A histidine stands on one helix of our target, offering a ring that can both pack against nonpolar side chains and form hydrogen bonds. The target is an ABM domain-containing protein from Pseudoalteromonas, and the site around this histidine spans helices, a loop and neighbouring strands.

Here is the target's sequence: MTISHNNVNFIAHITPKPEHYQDCINAIQEILPATHAEAGCLRFELYENENRTQLTLVERFIDQAAFDFHHQQAYTKQVFTLYQGWLAKAVDIIAIKPL

And here is our starting design, a minibinder of 78 residues: MSPLEREAARLEEEALRLQARMNRFIIQAERAVARIAAAPTPALYRRERELSRRVMETFRQLFETNRQAREVKRRLAQ

The predicted pose of the binder on its target:
Amino acid sequence: MTISHNNVNFIAHITPKPEHYQDCINAIQEILPATHAEAGCLRFELYENENRTQLTLVERFIDQAAFDFHHQQAYTKQVFTLYQGWLAKAVDIIAIKPL
Amino acid sequence: MSPLEREAARLEEEALRLQARMNRFIIQAERAVARIAAAPTPALYRRERELSRRVMETFRQLFETNRQAREVKRRLAQ
């Protein structure tokens, strides 16, 4: 029996209030080392758009359980807590698939 | 305005409510952890597990609500 990996891929769009844009960058950058060290994290990269109004995380995990593990970590929960006062919109997480 | 525009706005508002609810559960879960550290009891461990489960449930609801909002916006854009 062949065991298939069911990698899960996401884009997360983070839309900070303008006065908190750098705060969001700093908070996310703080968790990059721990996130990259997770055994199930295959990709976790932060980007910004040209006019610096939106941040984008490009994420890949080995499976759903690894994605859930990342979101259960204290450092991840802390970022979501900080978002409460910093975001103009709720975090928008989009499931995507490789072609 | 149009029905689809109202539906997109409603879904975006719901996403904000879900994010706030998730954050309330996160805060409560962290408080339970602190109480466990001070004086552990079986009831505190059960409460922390329940709160952590609610965080993940609310996160998944946020994910689905945002998916629905994107679909409505896509239909608006034609």
């Amino acid at each position: 029996m062949t065991i298939s990996h069911n990698n899960v891929n996401f884009i997360a769009h983070i839309t900070p209030k303008p006065e908190h844009y750098q705060d969001c960058i700093n908070a996310i950058q703080e968790i990059l080392p721990a996130t990259h060290a997770e055994a199930g994290c295959l990709r976790f990269e932060l980007y910004e758009n040209e006019n610096r109004t939106q941040l984008t995380l490009v994420e890949r995990f080995i499976d759903q359980a690894a994605f859930d593990f990342h979101h259960q970590q204290a450092y991840t929960k802390q970022v979501f807590t900080l978002y409460q006062g910093w975001l103009a919109k709720a975090v928008d997480i989009i499931a995507i698939k490789p072609l | 305005m149009s029905p689809l525009e109202r539906e997109a706005a409603r879904l975006e508002e719901e996403a904000l409510r879900l994010q706030a609810r998730m954050n309330r559960f996160i805060i409560q879960a962290e408080r339970a952890v602190a109480r466990i550290a001070a004086a552990p009891t079986p009831a505190l461990y059960r409460r922390e597990r329940e709160l952590s489960r609610r965080v993940m449930e609310t996160f998944r609801q946020l994910f689905e609500t945002n998916r629905q909002a994107r679909e409505v916006k896509r239909r608006l854009a034609q």

Every structure and binding outcome we will discuss is computed, not measured.

Two binder helices face the site. The first lies against the target's Lys77, Phe80 and Gln84 and the loop around Ala90. The second runs from our histidine, His71, and its neighbours Phe67 and Asp68 across to the strand carrying Asp92 and Ile93. Each mutant is built on, and compared with, the best design so far, which I will call the template.

## Mutant 1: N23V

We begin with N23V, which is predicted to bind far more tightly than the start. On the binder's first helix, Asn23 touches the target's Gln84 and hydrogen-bonds to it. Valine gives up that bond but keeps the contact, and it also reaches Phe80 and Thr81. Covering this partly nonpolar patch with a compact hydrophobic group is probably worth more than the hydrogen bond. This mutant becomes the template.

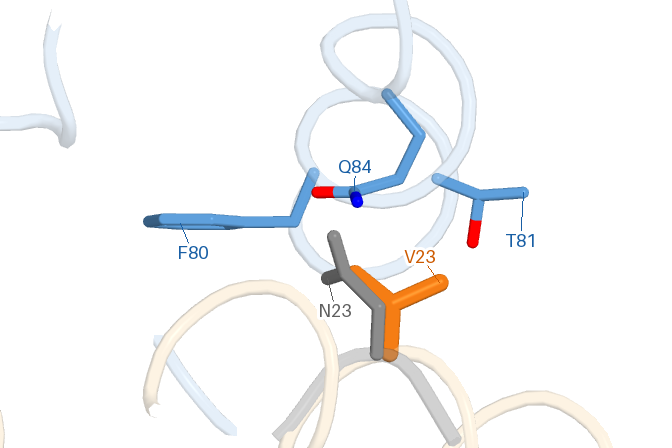
N23V beside Phe80, Thr81 and Gln84, with the old side chain in gray, the new one in orange and the target's residues in blue. Dashes in these pictures mark polar contacts in a single prediction; the description keeps to bonds found in a majority of the models.

## Mutant 2: F63L

On the second helix, F63L also gives tighter predicted binding. Phe63 rests against the target's Phe10 and Ile93, while leucine keeps Ile93 and trades Phe10 for Phe67. The smaller side chain may settle more easily into this hydrophobic cluster. We carry Leu63 forward along with Val23.

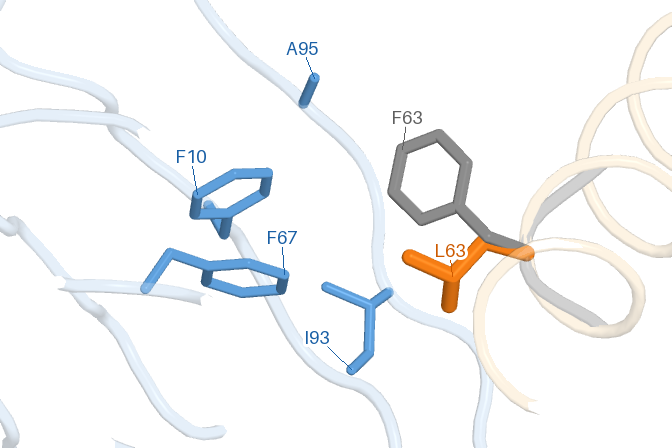
F63L among the target's Phe10, Phe67, Ile93 and Ala95.

## Mutant 3: F59L

Make the same substitution one turn away, F59L, and the design is predicted to bind more weakly. Phe59 spans the target's Phe67, His71 and Ile93, but leucine falls short of Ile93. The binder's Arg70 also stops packing against the target's Asp92. In this setting, the ring's reach from helix to strand seems useful, and the template is unchanged.

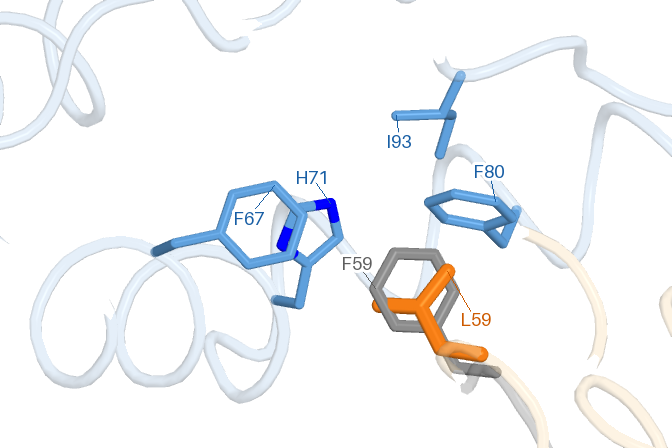
F59L with the target's Phe67, His71, Phe80 and Ile93.

## Mutant 4: A29W

A29W is predicted to bind about as tightly as the template. Ala29, on the first helix, has no lasting contact with the target, whereas tryptophan lies against its Ala74 and Lys77. The binder's Val55 and Phe59 also pick up contacts with Lys77 and Phe80, respectively. The extra packing brings no clear benefit, so we keep alanine.

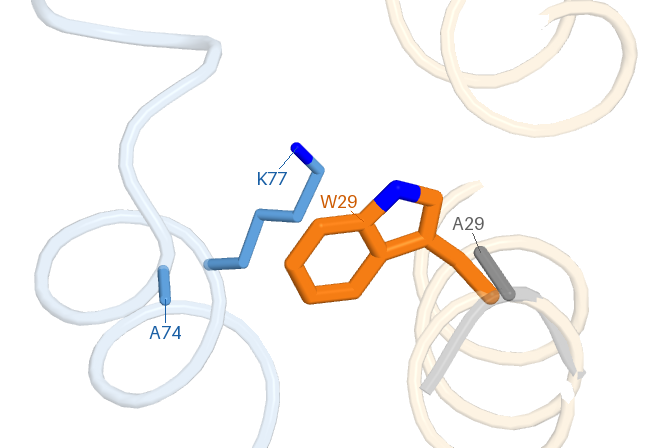
A29W next to the target's Ala74 and Lys77.

## Mutant 5: V55I

With V55I, predicted binding hardly moves. Val55, on the second helix, only grazes the target's Lys77, and isoleucine does the same. The added carbon apparently finds nothing more to cover, and valine stays.

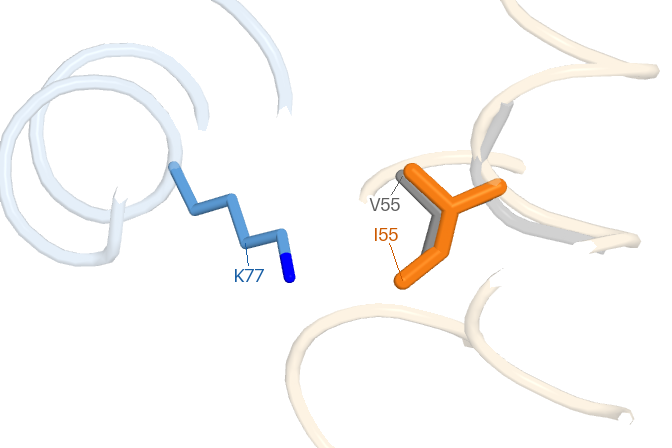
V55I near the target's Lys77.

## Mutant 6: N66L

Next comes N66L, predicted to bind more weakly. Asn66, on the second helix, sits against the target's Asp92 and hydrogen-bonds to the backbone of Val91. Leucine keeps the contact but cannot make the bond. Meanwhile, the binder's Arg70 exchanges its packing against Asp92 for a hydrogen bond to the Ile93 backbone. The cost could come from the lost bond or from placing a bulky nonpolar group against polar atoms, and this mutant alone cannot separate the two. We keep asparagine.

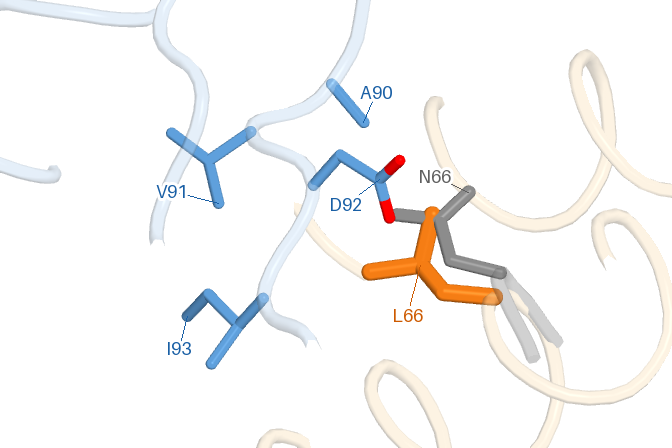
N66L alongside the target's Ala90, Val91, Asp92 and Ile93.

## Mutant 7: L16P

For L16P, the prediction is again weaker binding. Leu16 leans on Lys89 and Ala90 in the target's loop, while proline just brushes Ala90. The binder's Arg70 also loses its packing against Asp92. Proline lacks the backbone hydrogen that a helix uses for bonding, so the trouble may be a disturbed first helix. The mutation is left behind.

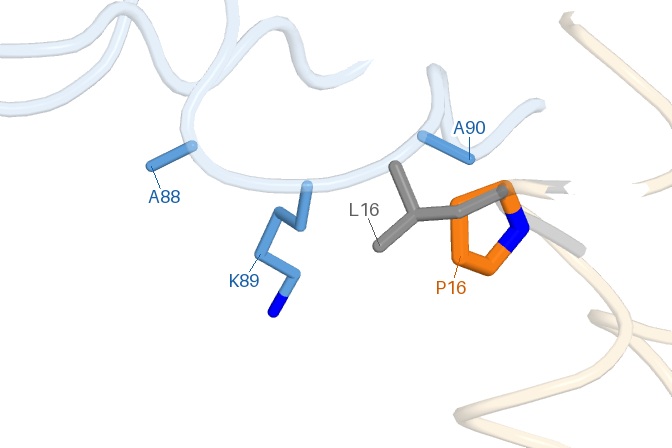
L16P by the target's Ala88, Lys89 and Ala90.

## Mutant 8: F59Y

F59Y adds a single hydroxyl and is predicted to bind far more weakly. Tyrosine retains phenylalanine's contacts with the target's Phe67, His71 and Ile93, adds Phe80, and even hydrogen-bonds to His71. Elsewhere, the binder's Leu63 loses its packing against Phe67, as does Arg70 against Asp92. These contacts do not readily explain so large a drop. Perhaps burying the hydroxyl costs more than its bond repays. The template stands.

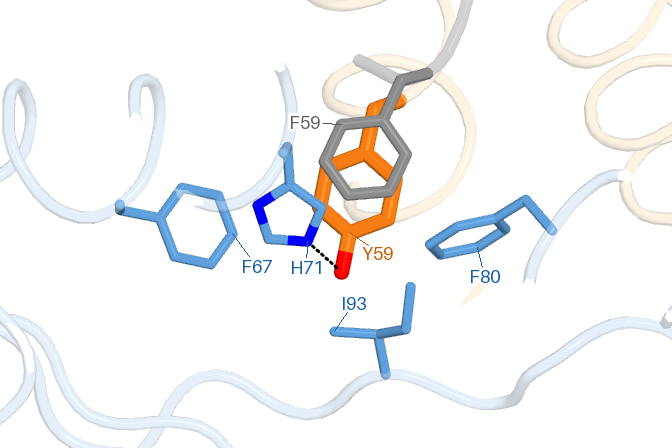
F59Y amid the target's Phe67, His71, Phe80 and Ile93.

## Mutant 9: A29W/S52D/F59L/L63M

Now take four mutations together, A29W/S52D/F59L/L63M. This mutant is predicted to bind more tightly. Trp29 again reaches the target's Ala74 and Lys77, and the binder's Val55 closes on that lysine too. On the second helix, Ser52 only skims Lys77, but aspartate forms a salt bridge with it, while touching and hydrogen-bonding to Gln72.

In the hydrophobic cluster, Leu59 keeps the target's His71 and lets go of Phe67 and Ile93. The long, flexible Met63 holds both of those, as Leu63 does, and adds Phe10. Recall that A29W alone is neutral and F59L alone is unfavorable. The salt bridge or the methionine may compensate, but we cannot credit any one mutation. All four enter the template.

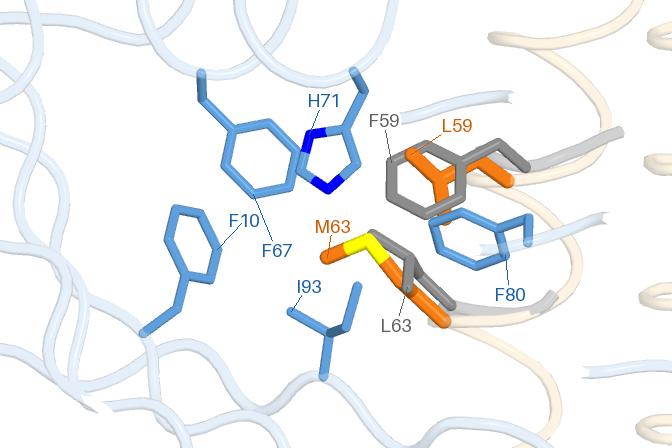
F59L/L63M with the target's Phe10, Phe67, His71, Phe80 and Ile93.

## Mutant 10: Y45E

Y45E leaves predicted binding essentially unchanged. At this position on the second helix, neither tyrosine nor glutamate makes a persistent contact with the target, which probably explains why such different chemistry matters so little. We retain tyrosine.

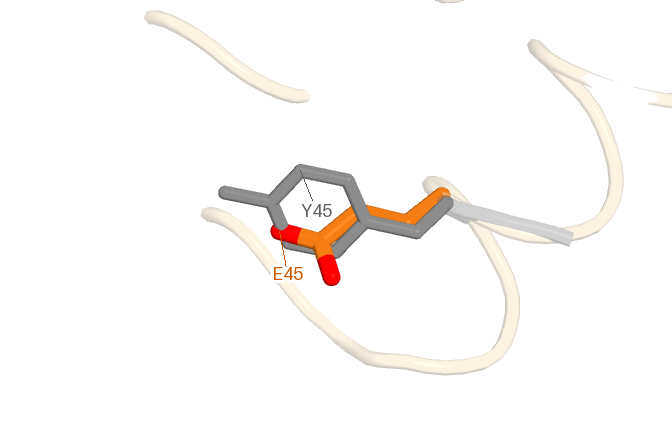
Y45E, with no target residue close enough to be drawn.

## Mutant 11: L16F/V23L/L59Q/R70K

The combination L16F/V23L/L59Q/R70K is predicted to bind far more weakly. In the template, Leu16 meets the target's loop, Val23 the Phe80 patch, Leu59 the His71 ring, and Arg70 both Asp92 and Ile94. The mutant cannot be placed reliably on the target, so we have no new contacts to read. Crowding at position 23 and a polar amide at 59 are plausible causes, but neither is tested alone. None of these mutations is kept.

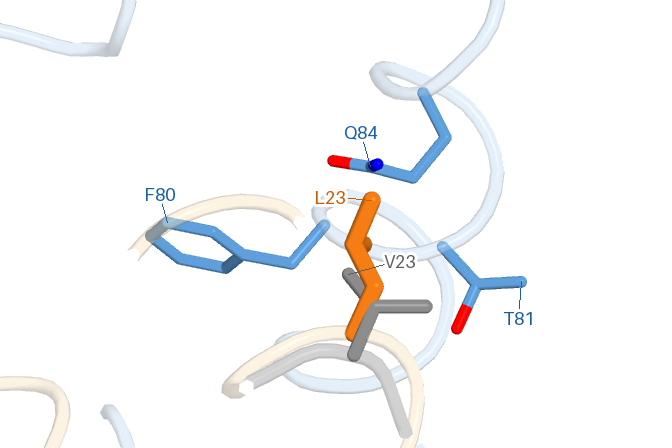
V23L near the target's Phe80, Thr81 and Gln84, with the mutant laid onto the template's pose.

## Mutant 12: M56L

With M56L, we expect much the same binding as with the template. Met56, on the second helix, lies across the target's Asp68, His71 and Gln72. Leucine loses His71, while the binder's Leu59 gains Phe67. These small shifts may offset each other, and methionine remains.

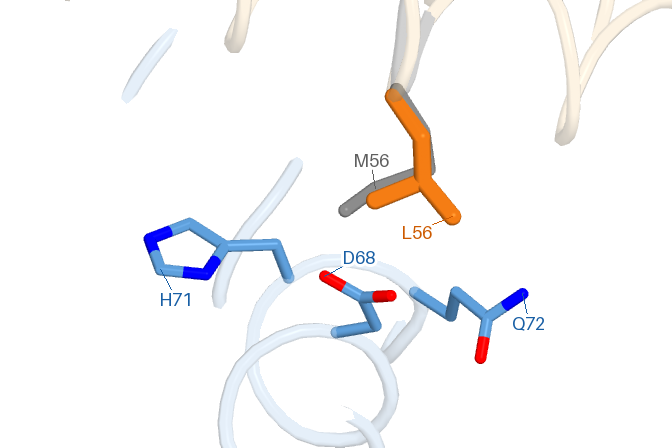
M56L against the target's Asp68, His71 and Gln72.

## Mutant 13: Q19V/L59A/L62F/N66H

For Q19V/L59A/L62F/N66H, predicted binding is far weaker. In the template, Gln19 and Asn66 both hydrogen-bond to the backbone of the target's Val91, Leu62 lightly touches Ala90 and Val91, and Leu59 rests on His71. No trustworthy bound arrangement emerges for the mutant. Replacing both backbone partners, adding bulk beside them and shrinking position 59 could each contribute. We stay with the template.

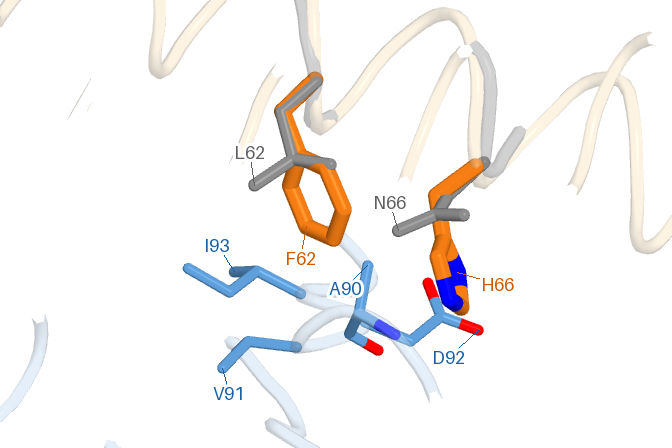
L62F/N66H near the target's Ala90, Val91, Asp92 and Ile93, with the mutant superimposed on the template's pose.

## Mutant 14: N66S

N66S is predicted to bind about as well as the template. Serine loses asparagine's hydrogen bond to the target's Val91 backbone and makes only glancing contact with Val91 and Asp92. So the bond looks dispensable here. Although the templates differ, this suggests that N66L suffers more from leucine's nonpolar bulk than from the missing bond. Asn66 stays.

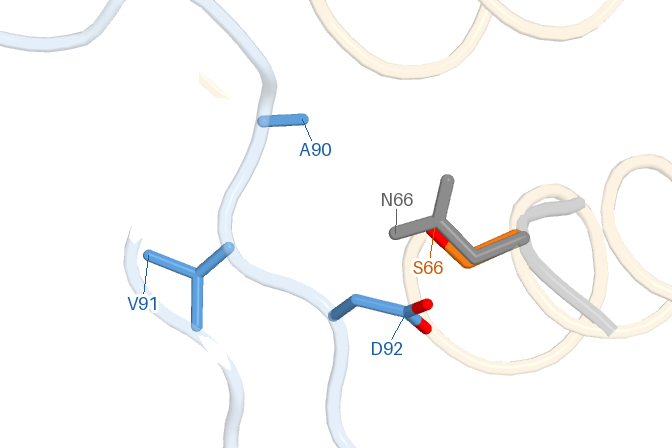
N66S beside the target's Ala90, Val91 and Asp92.

## Mutant 15: W29K

Back on the first helix, W29K is predicted to bind far more weakly. Tryptophan's packing against the target's Ala74 and Lys77 gives way to a positive charge close to Lys77. The binder's Asp52 loses its hold on Gln72, and Val55 comes off Lys77. New contacts from Gln19 to the target's Gln84 and from Leu59 to Phe67 do not make up for this. Since alanine and tryptophan fare alike in an earlier template, charge repulsion is a likelier cause than the missing ring. We keep tryptophan.

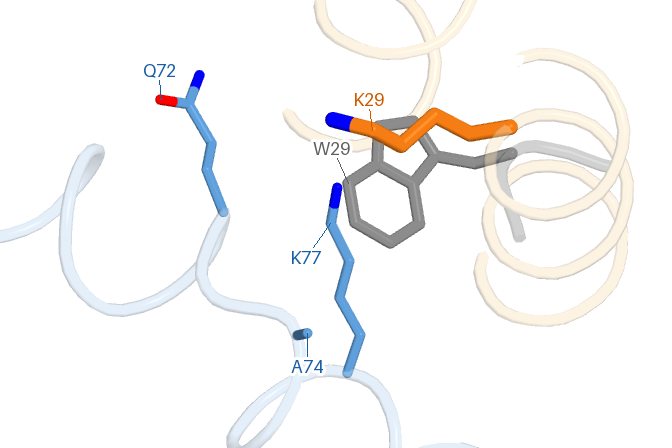
W29K with the target's Gln72, Ala74 and Lys77.

## Mutant 16: L16A

L16A makes no appreciable difference to predicted binding. Alanine gives up leucine's packing against the target's Lys89 and Ala90, scarcely reaching the latter. Proline loses the same packing, so its penalty probably comes from its effect on the helix, a structure that alanine suits well. The template retains leucine.

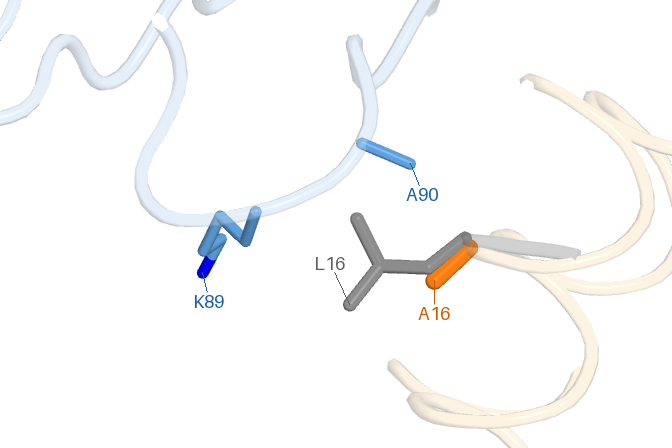
L16A next to the target's Lys89 and Ala90.

## Mutant 17: R70I

R70I, too, is predicted to bind about as tightly as the template. Arg70 lies against the target's Asp92 and Ile94 and forms a salt bridge with Asp92, whereas isoleucine keeps only Ile94. The binder's Val23 also loses Phe80. New hydrogen bonds may compensate, running from the binder's Asn66 to Asp92 and the Ile93 backbone, and from Gln19 to Gln84. The mutation is not carried forward.

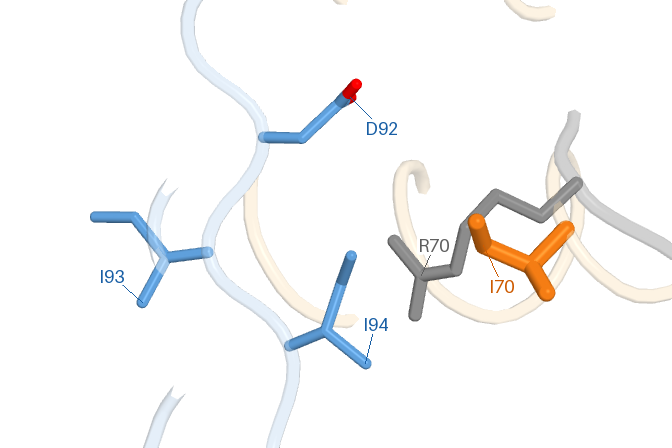
R70I alongside the target's Asp92, Ile93 and Ile94.

## What this target wants

Our best design is mutant 9, which differs from the start by N23V/A29W/S52D/F59L/F63M and is predicted to bind far more tightly.

Here is its sequence: MSPLEREAARLEEEALRLQARMVRFIIQWERAVARIAAAPTPALYRRERELDRRVMETLRQLMETNRQAREVKRRLAQ

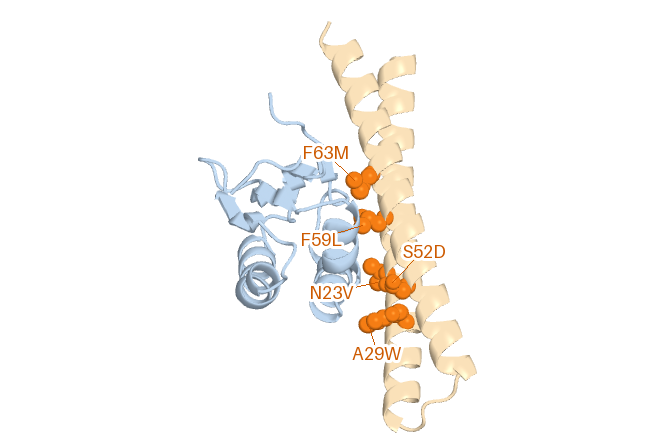
The whole final complex, with the target in pale blue, the binder in pale orange and the side chains that differ from the start as orange spheres.

The predictions favor a well-fitted hydrophobic centre. That means valine at binder position 23, against the target's Phe80 and Thr81, and an aliphatic side chain at 63, against Phe67 and Ile93. At 59, facing His71, phenylalanine beats leucine as a single change, although leucine serves in the combination with Trp29, Asp52 and Met63. That combination also surrounds the target's Lys77 with packing and a negative charge.

Toward the loop and strand, there is more freedom. The binder's Gln19 and Asn66 hydrogen-bond to the target's backbone, yet serine at 66 is tolerated, as are alanine at 16 and isoleucine at 70, each on its own. What the predictions advise against is proline in the helix at 16, leucine at 66, tyrosine at 59, and a positive charge at 29, next to the target's Lys77.